User: This minibinder is aimed at a STAS domain-containing protein from Gammaproteobacteria. How does it sit?

Target: MSLLLEREDATLEVVDGNVLTIRGEADFDSAGPLAQAGRHWLADQPENAKVSFDLTGVQIPSSAVLSVLLVWVRSVQRHSLSLQRVALSSALKRLMDITELAPLLPAVETTCVEPMQTPR

Starting binder: SPRRMRRLMRRVKRELRPAERRNPLVARAVILYEAQFLAADDDEDEQRRATRAALEALREILGEPSAVIERYRREAD

This is the structural model for those sequences.
């Protein structure tokens, strides 16, 4: 597990060596750093490297998080990486469906899970 | 400056009316705007082009956008 960015409101980590993972809440202030940190990490991966995105840790949907996702998808394409999976919270999946953004993603396995909530 | 262009993007989003924000095509245009803006890094010219493109998309979706949105379109030129 490698920490790429740590902010008060959000973190970006590489889990299992190839899963870009956001936890917390991303807004306008954090979207730029998150996008760039992930983009830089992706640019350093060898051609045809298998990577995945895990956004299930983002509980409050925002346009900013989906914008970060789109930046990362473009970076995968630009650097000839193999995107294996995109995991979304149910809230992000609904936003992506309503806005019809799914066709902009490569044909990959998209999974949707409810984030675990603390009681109360 | 890139800071000024970021403030302009935030104003465009804030000045949308509640009914406009609920429109899925508007939400899509805003997400694409922000993605293009972020991809521009700190290149002000690319940020301006992204802002112009987004305001044009919003005008097409909404027909006649608010006078405030039209003001910001000209400011991005």
């Amino acid at each position: 597990m490698s920490l790429l960015l740590e902010r008060e409101d959000a973190t970006l980590e590489v889990v299992d060596g190839n899963v870009l993972t956001i936890r917390g809440e991303a807004d306008f202030d954090s979207a730029g750093p998150l996008a760039q940190a992930g983009r830089h990490w992706l640019a350093d991966q060898p051609e045809n490297a298998k990577v995945s995105f895990d956004l299930t840790g983002v509980q409050i949907p925002s346009s900013a998080v989906l914008s970060v996702l789109l930046v990362w998808v473009r970076s995968v394409q630009r650097h000839s990486l193999s995107l294996q999976r995109v995991a979304l919270s149910s809230a992000l999946k609904r936003l992506m469906d309503i806005t019809e953004l799914a066709p902009l993603l490569p044909a990959v396995e998209t999974t949707c899970v409810e984030p675990m909530q603390t009681p109360r | 400056s890139p800071r000024r262009m970021r403030r302009l993007m935030r104003r465009v989003k804030r000045e949308l009316r509640p009914a406009e924000r609920r429109n899925p095509l508007v939400a899509r245009a805003v997400i694409l705007y922000e993605a293009q803006f972020l991809a521009a890094d700190d290149d002000e010219d690319e940020q301006r082009r992204a802002t112009r493109a987004a305001l044009e998309a919003l005008r097409e979706i909404l027909g006649e956008p608010s006078a405030v949105i039209e003001r910001y379109r000209r400011e991005a030129d």

Expert: Its second helix lies across the target's helices, with I31 against target S63, L66, T99 and L101. Its first helix reaches target F28 and D29. Every structure and binding outcome here is computed, not measured.

User: What does R10→V/A27→F/A35→N do?

Expert: R10 forms a salt bridge with target D29, A27 grazes target T99, and A35 rests on target S67 and L70. Predicted affinity falls sharply, and no reliable pose emerges. Asparagine may crowd alanine's snug site, though any of the swaps could be responsible.

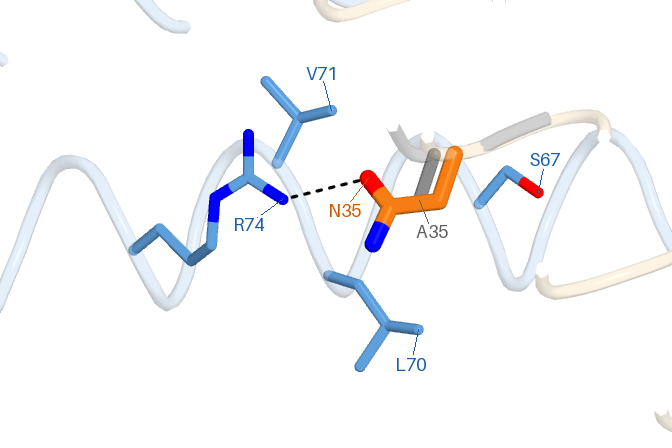
A35→N near target S67, L70, V71 and R74, with the old side chain gray, the new orange and the target blue. Only one of the repeated predictions is pictured each time, with dashes for its possible hydrogen bonds; the text follows the consensus of the predictions, so the two can differ.

User: And K13→F/A39→E?

Expert: K13 brushes target F28, and A39's backbone hydrogen-bonds to target R39. Predicted affinity rises, making this the baseline for further swaps. E39 keeps that bond, leans on target V71 and pairs with target R74. Since F13 finds no lasting contact, the acid is the likelier contributor.

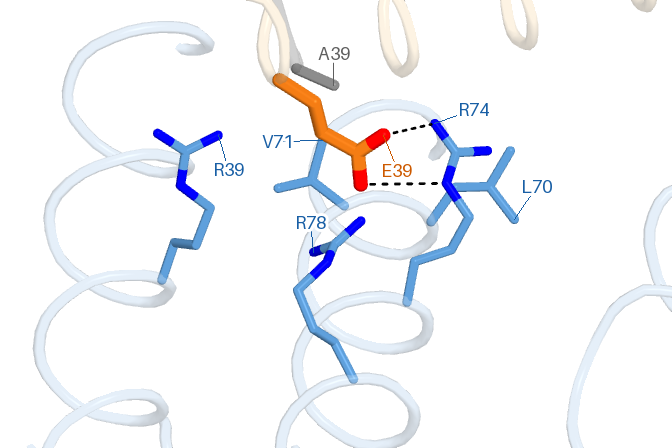
A39→E near target R39, V71 and R74.

User: What about L32→K/L38→G?

Expert: L32 skims target L70, L101 and L104, while L38 touches target V71. The pair is predicted to be very harmful, leaving the binder's placement uncertain. Lysine brings charge near leucines, and glycine probably costs both packing and helix stability.

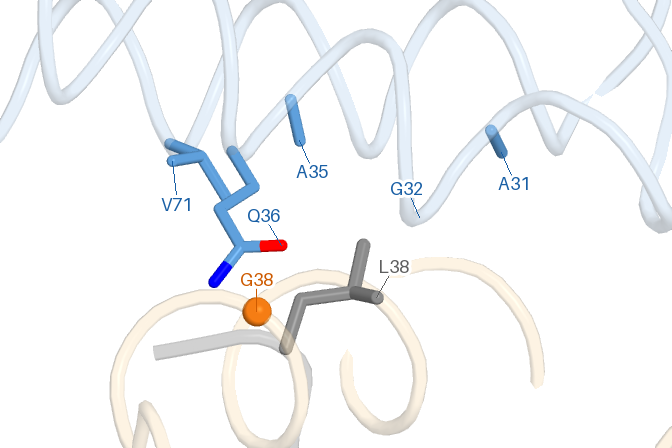
L38→G near target A31, A35 and V71.

User: How does L25→N/E39→Q/D41→H fare?

Expert: L25 has no regular partner, while E39 and D41 pair with target R74 and R39 respectively. Predicted affinity holds about level, so the baseline stays. Both salt bridges go, but Q39 still touches target R74 and H41 meets target Q36, which may compensate.

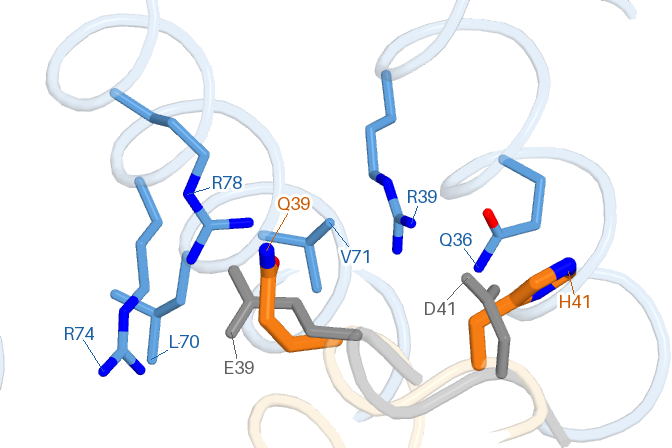
E39→Q/D41→H near target Q36, R39 and R74.

User: And R10→H/E39→D/E64→R?

Expert: In the baseline, R10 lies on target F28, E39 engages target R39, V71 and R74, and E64 is unengaged. This design is predicted to be helpful and is kept. H10 stays on target F28, R64 remains free, and D39 bridges to target R39 and R78. That pairing may help, but its effect isn't isolated.

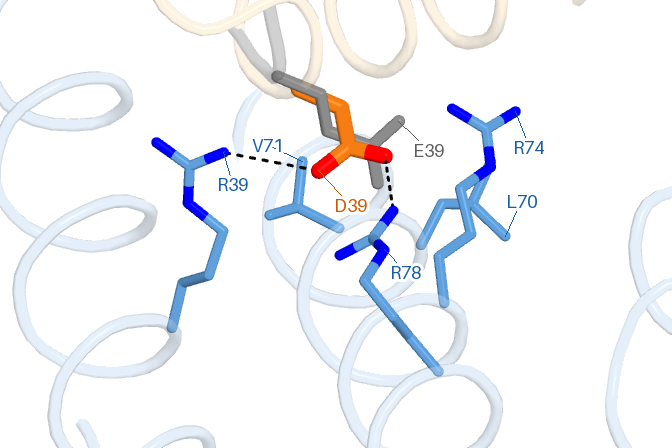
E39→D near target R39, R74 and R78.

User: What about P24→I/I31→T/D39→W?

Expert: P24 touches target I98, I31 nestles among target S63, L66, S67 and L101, and D39 holds its arginine pairings. Predicted affinity falls. I24 keeps proline's contact, T31 covers less surface, and W39 spreads over target V71 and the arginines, while the salt bridges from binder 39 and 41 disappear. The added bulk apparently cannot offset lost charge and packing.

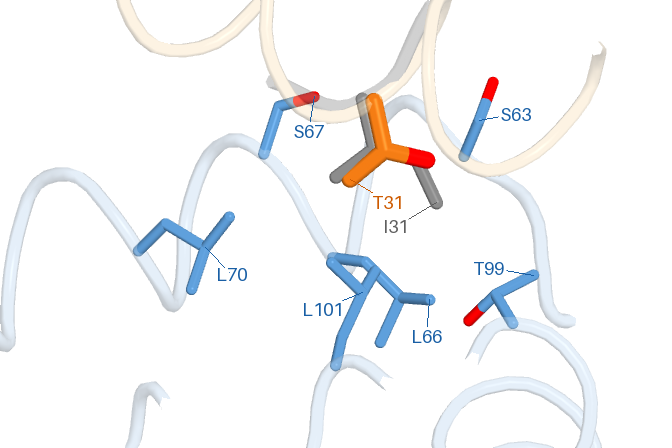
I31→T near target S63, L66, S67 and L101.

User: What does D41→V do alone?

Expert: D41, in a loop, pairs with target R39. The swap is predicted to be harmless but isn't adopted. Valine rests against the same arginine, suggesting this salt bridge is dispensable.

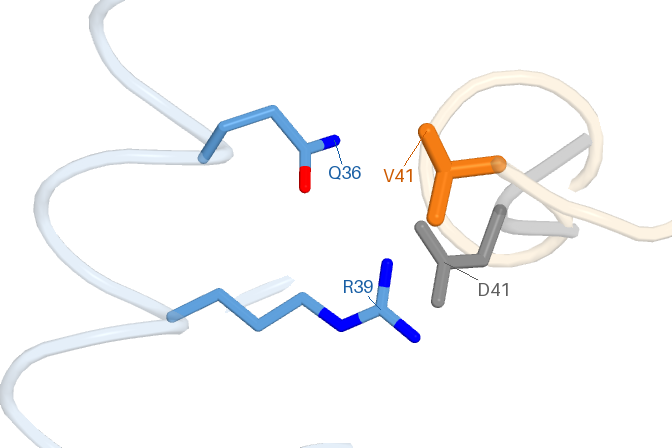
D41→V near target Q36 and R39.

User: And Q36→R/D41→G/E56→D?

Expert: Binder Q36 grazes target R74, D41 bridges to target R39, and E56 has no stable partner. Predicted affinity is essentially unchanged, and the baseline stands. None of the new residues holds the target, again suggesting that position 41 is tolerant.

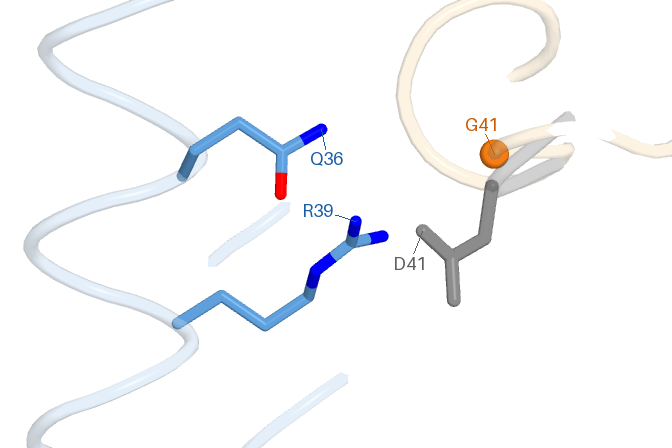
D41→G near target Q36 and R39.

User: How about L38→Y?

Expert: L38 sits against target G32. With tyrosine, predicted affinity falls. Y38 touches target A31, G32, A35 and V71 and hydrogen-bonds to G32's backbone, but I31 loses its bond to target S67, and D39 its bridge to target R39. The larger ring probably shifts the helix, gaining contacts at its neighbors' expense.

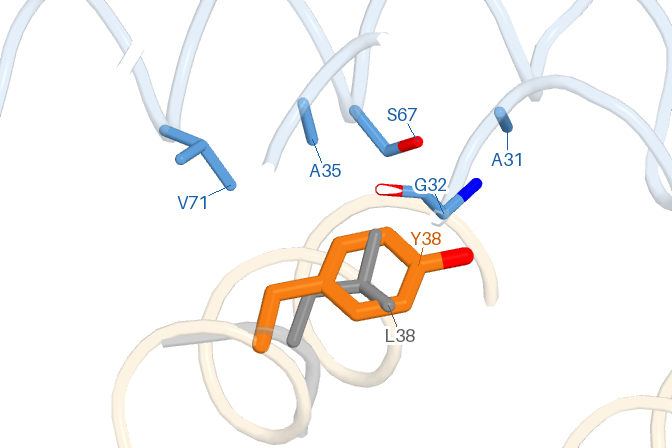
L38→Y near target A31, G32, A35 and V71.

User: And M9→F/E34→L/T51→I?

Expert: Of these, only E34 has a persistent contact, with target S67. Predicted affinity rises, and all three carry forward. F9 and L34 both meet target F28, L34 also touches target A64 and S67, and I51 stays unengaged. Covering the target's aromatic ring with nonpolar side chains plausibly explains the gain.

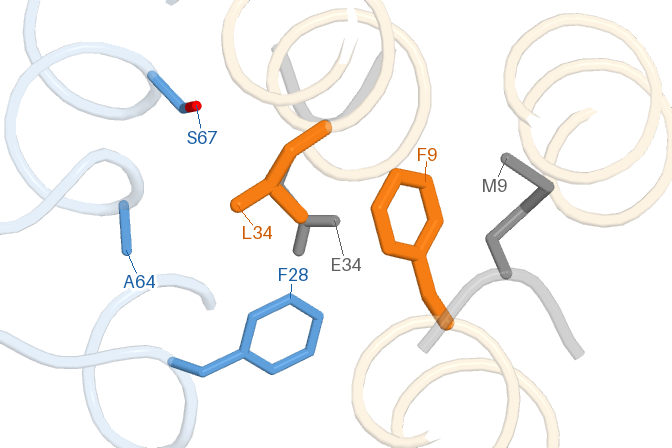
M9→F/E34→L near target F28, A64 and S67.

User: What happens with R28→L/Q36→E/L38→T?

Expert: R28 hydrogen-bonds to the backbone of target T99 and E100, Q36 brushes target R74, and L38 lies on target A31 and A35. The combination is predicted to be severely harmful, with no dependable pose. Leucine's side chain cannot donate those bonds, and threonine is less hydrophobic than leucine, so either swap could contribute.

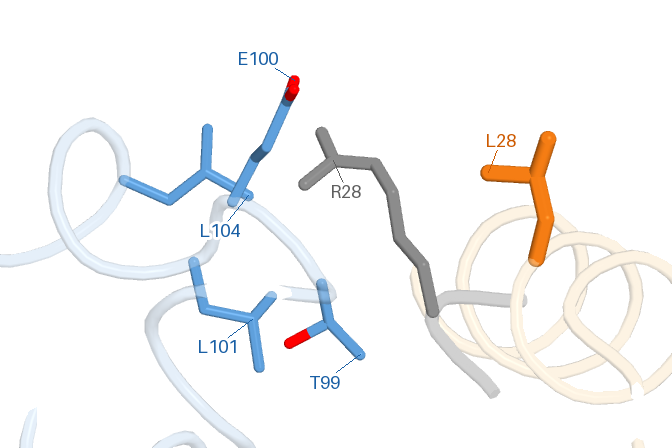
R28→L, overlaid on the earlier pose, near target T99, E100 and L101.

User: And V30→I/D39→E/A76→L?

Expert: V30 skims target S63 and S67, D39 pairs with target R39 and R78, and A76 has no lasting contact. Predicted affinity rises, giving a new baseline. I30 and L76 add no contacts, while E39 pairs with target R74 and joins L38 on target V71. Its longer reach may help here, but the reverse swap also accompanied a gain, so neither acid is clearly superior.

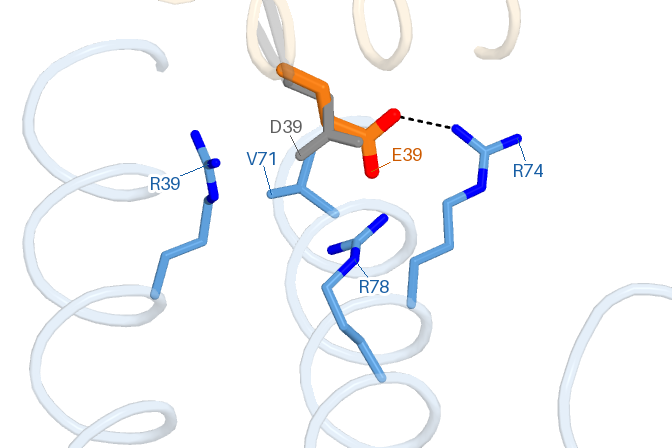
D39→E near target R39, V71, R74 and R78.

User: What about A19→L?

Expert: A19, in the first helix, has no regular target partner. The swap is predicted to be helpful and joins the baseline. L19 has no partner either, yet F13 now touches target A64, R17 pairs with target D27, and E20 hydrogen-bonds to target S63. Leucine may act indirectly by repositioning this helix.

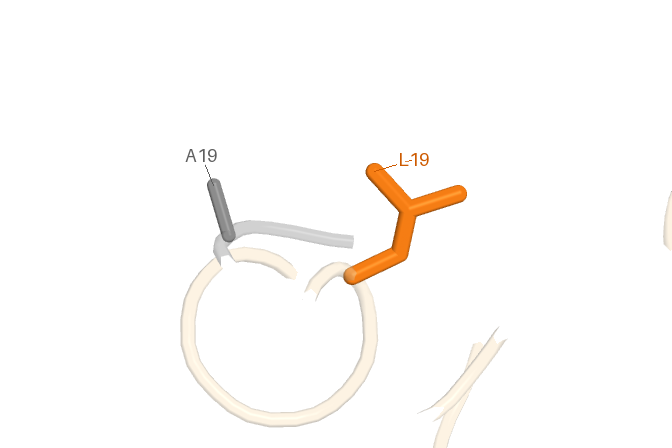
A19→L, with no target residue close enough to draw.

User: And R28→P/I31→W/L34→Y?

Expert: R28 bonds to the target backbone, I31 fits among target S63, L66, T99 and L101, and L34 covers target F28, A64 and S67. Predicted affinity falls steeply, and the pose is unresolved. Proline likely distorts the helix, while the large rings may overfill their sites.

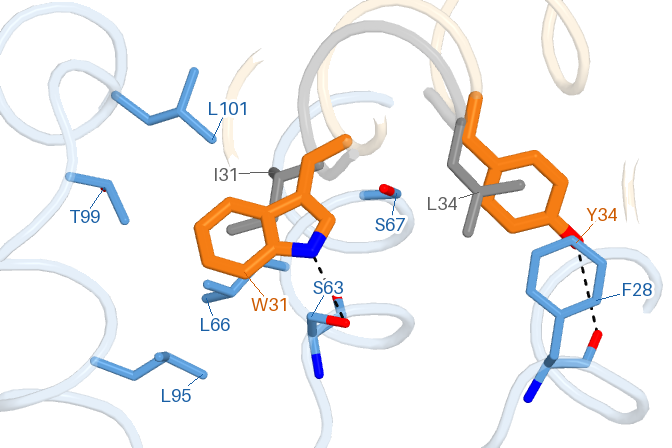
I31→W/L34→Y near target F28, L66, S67 and L101.

User: How does F13→V/R28→N/E39→D do?

Expert: F13 touches target F28 and A64, R28 bonds to target T99 and E100, and E39 meets target V71 and R74. This design is predicted to be harmful. V13 only grazes target F28, N28 bonds only to target T99, and D39 switches to target R39 and R78. R17 also loses its bridge. Each replacement is smaller, so lost reach may be the shared cause.

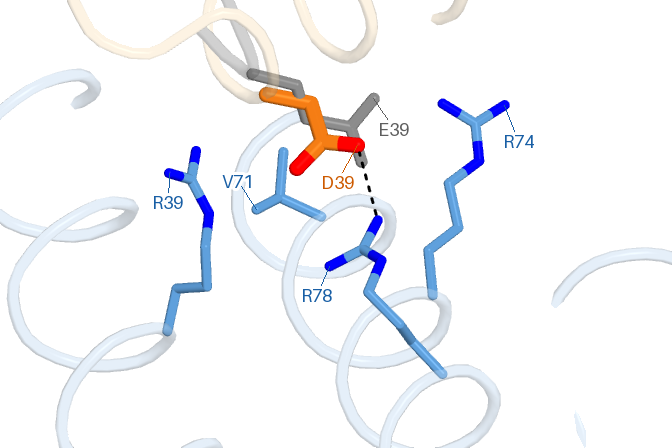
E39→D near target R39, V71, R74 and R78.

User: And H10→R/Y72→A/E75→D?

Expert: H10 rests on target F28, while Y72 and E75 lack stable contacts. Predicted affinity rises, and the swaps are kept. R10 still touches target F28 and adds a salt bridge to target D29, while A72 and D75 remain unengaged. The bridge may help, although an earlier design improved while giving up this arginine.

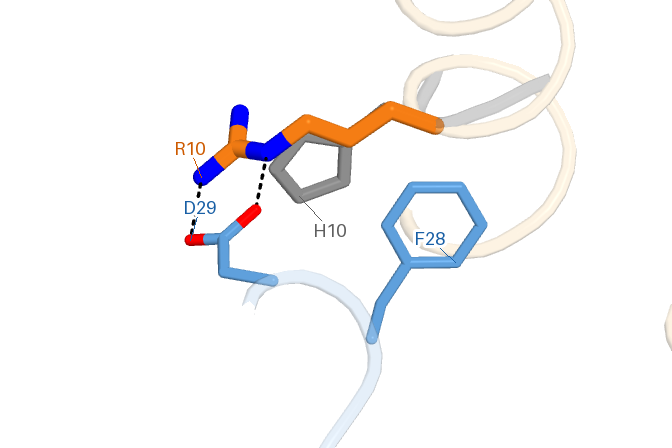
H10→R near target F28 and D29.

User: Which design is best overall?

Expert: That last one, with a confidently modelled interface and predicted affinity far above the start. It carries M9→F/K13→F/A19→L/V30→I/E34→L/A39→E/T51→I/E64→R/Y72→A/E75→D/A76→L.

Final binder: SPRRMRRLFRRVFRELRPLERRNPLVARAIILYLAQFLEADDDEDEQRRAIRAALEALREILGRPSAVIERARRDLD

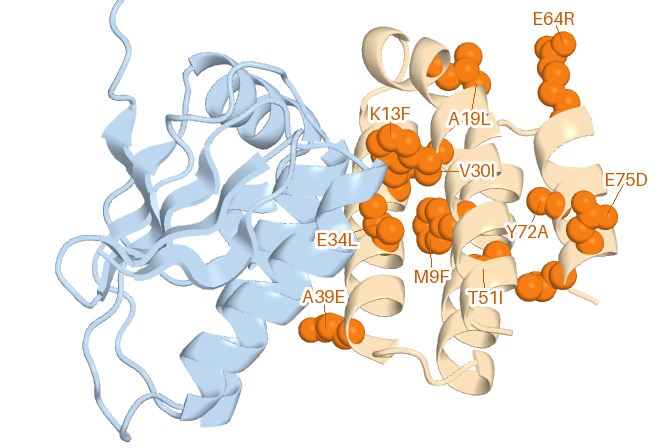
The final complex, with the target pale blue, the binder pale orange and changed side chains as orange spheres.

User: What does this target want from a binder?

Expert: The predictions favor a close-fitting nonpolar center: binder F9, F13 and L34 around target F28, I31 against target L66 and L101, small A35 on target S67 and L70, and L38 beside target V71. Around it, they favor R10 and R17 facing target D29 and D27, E20 bonding to target S63, R28 reaching the backbone of target T99 and E100, and an acid at 39 facing the target's arginines. L19 seems to help indirectly, and position 41 is forgiving.

They disfavor tyrosine at 38. From combined swaps, where blame is less certain, they also argue against shrinking 13 or 38, replacing R28, resizing I31, or putting polar side chains at 32 and 35.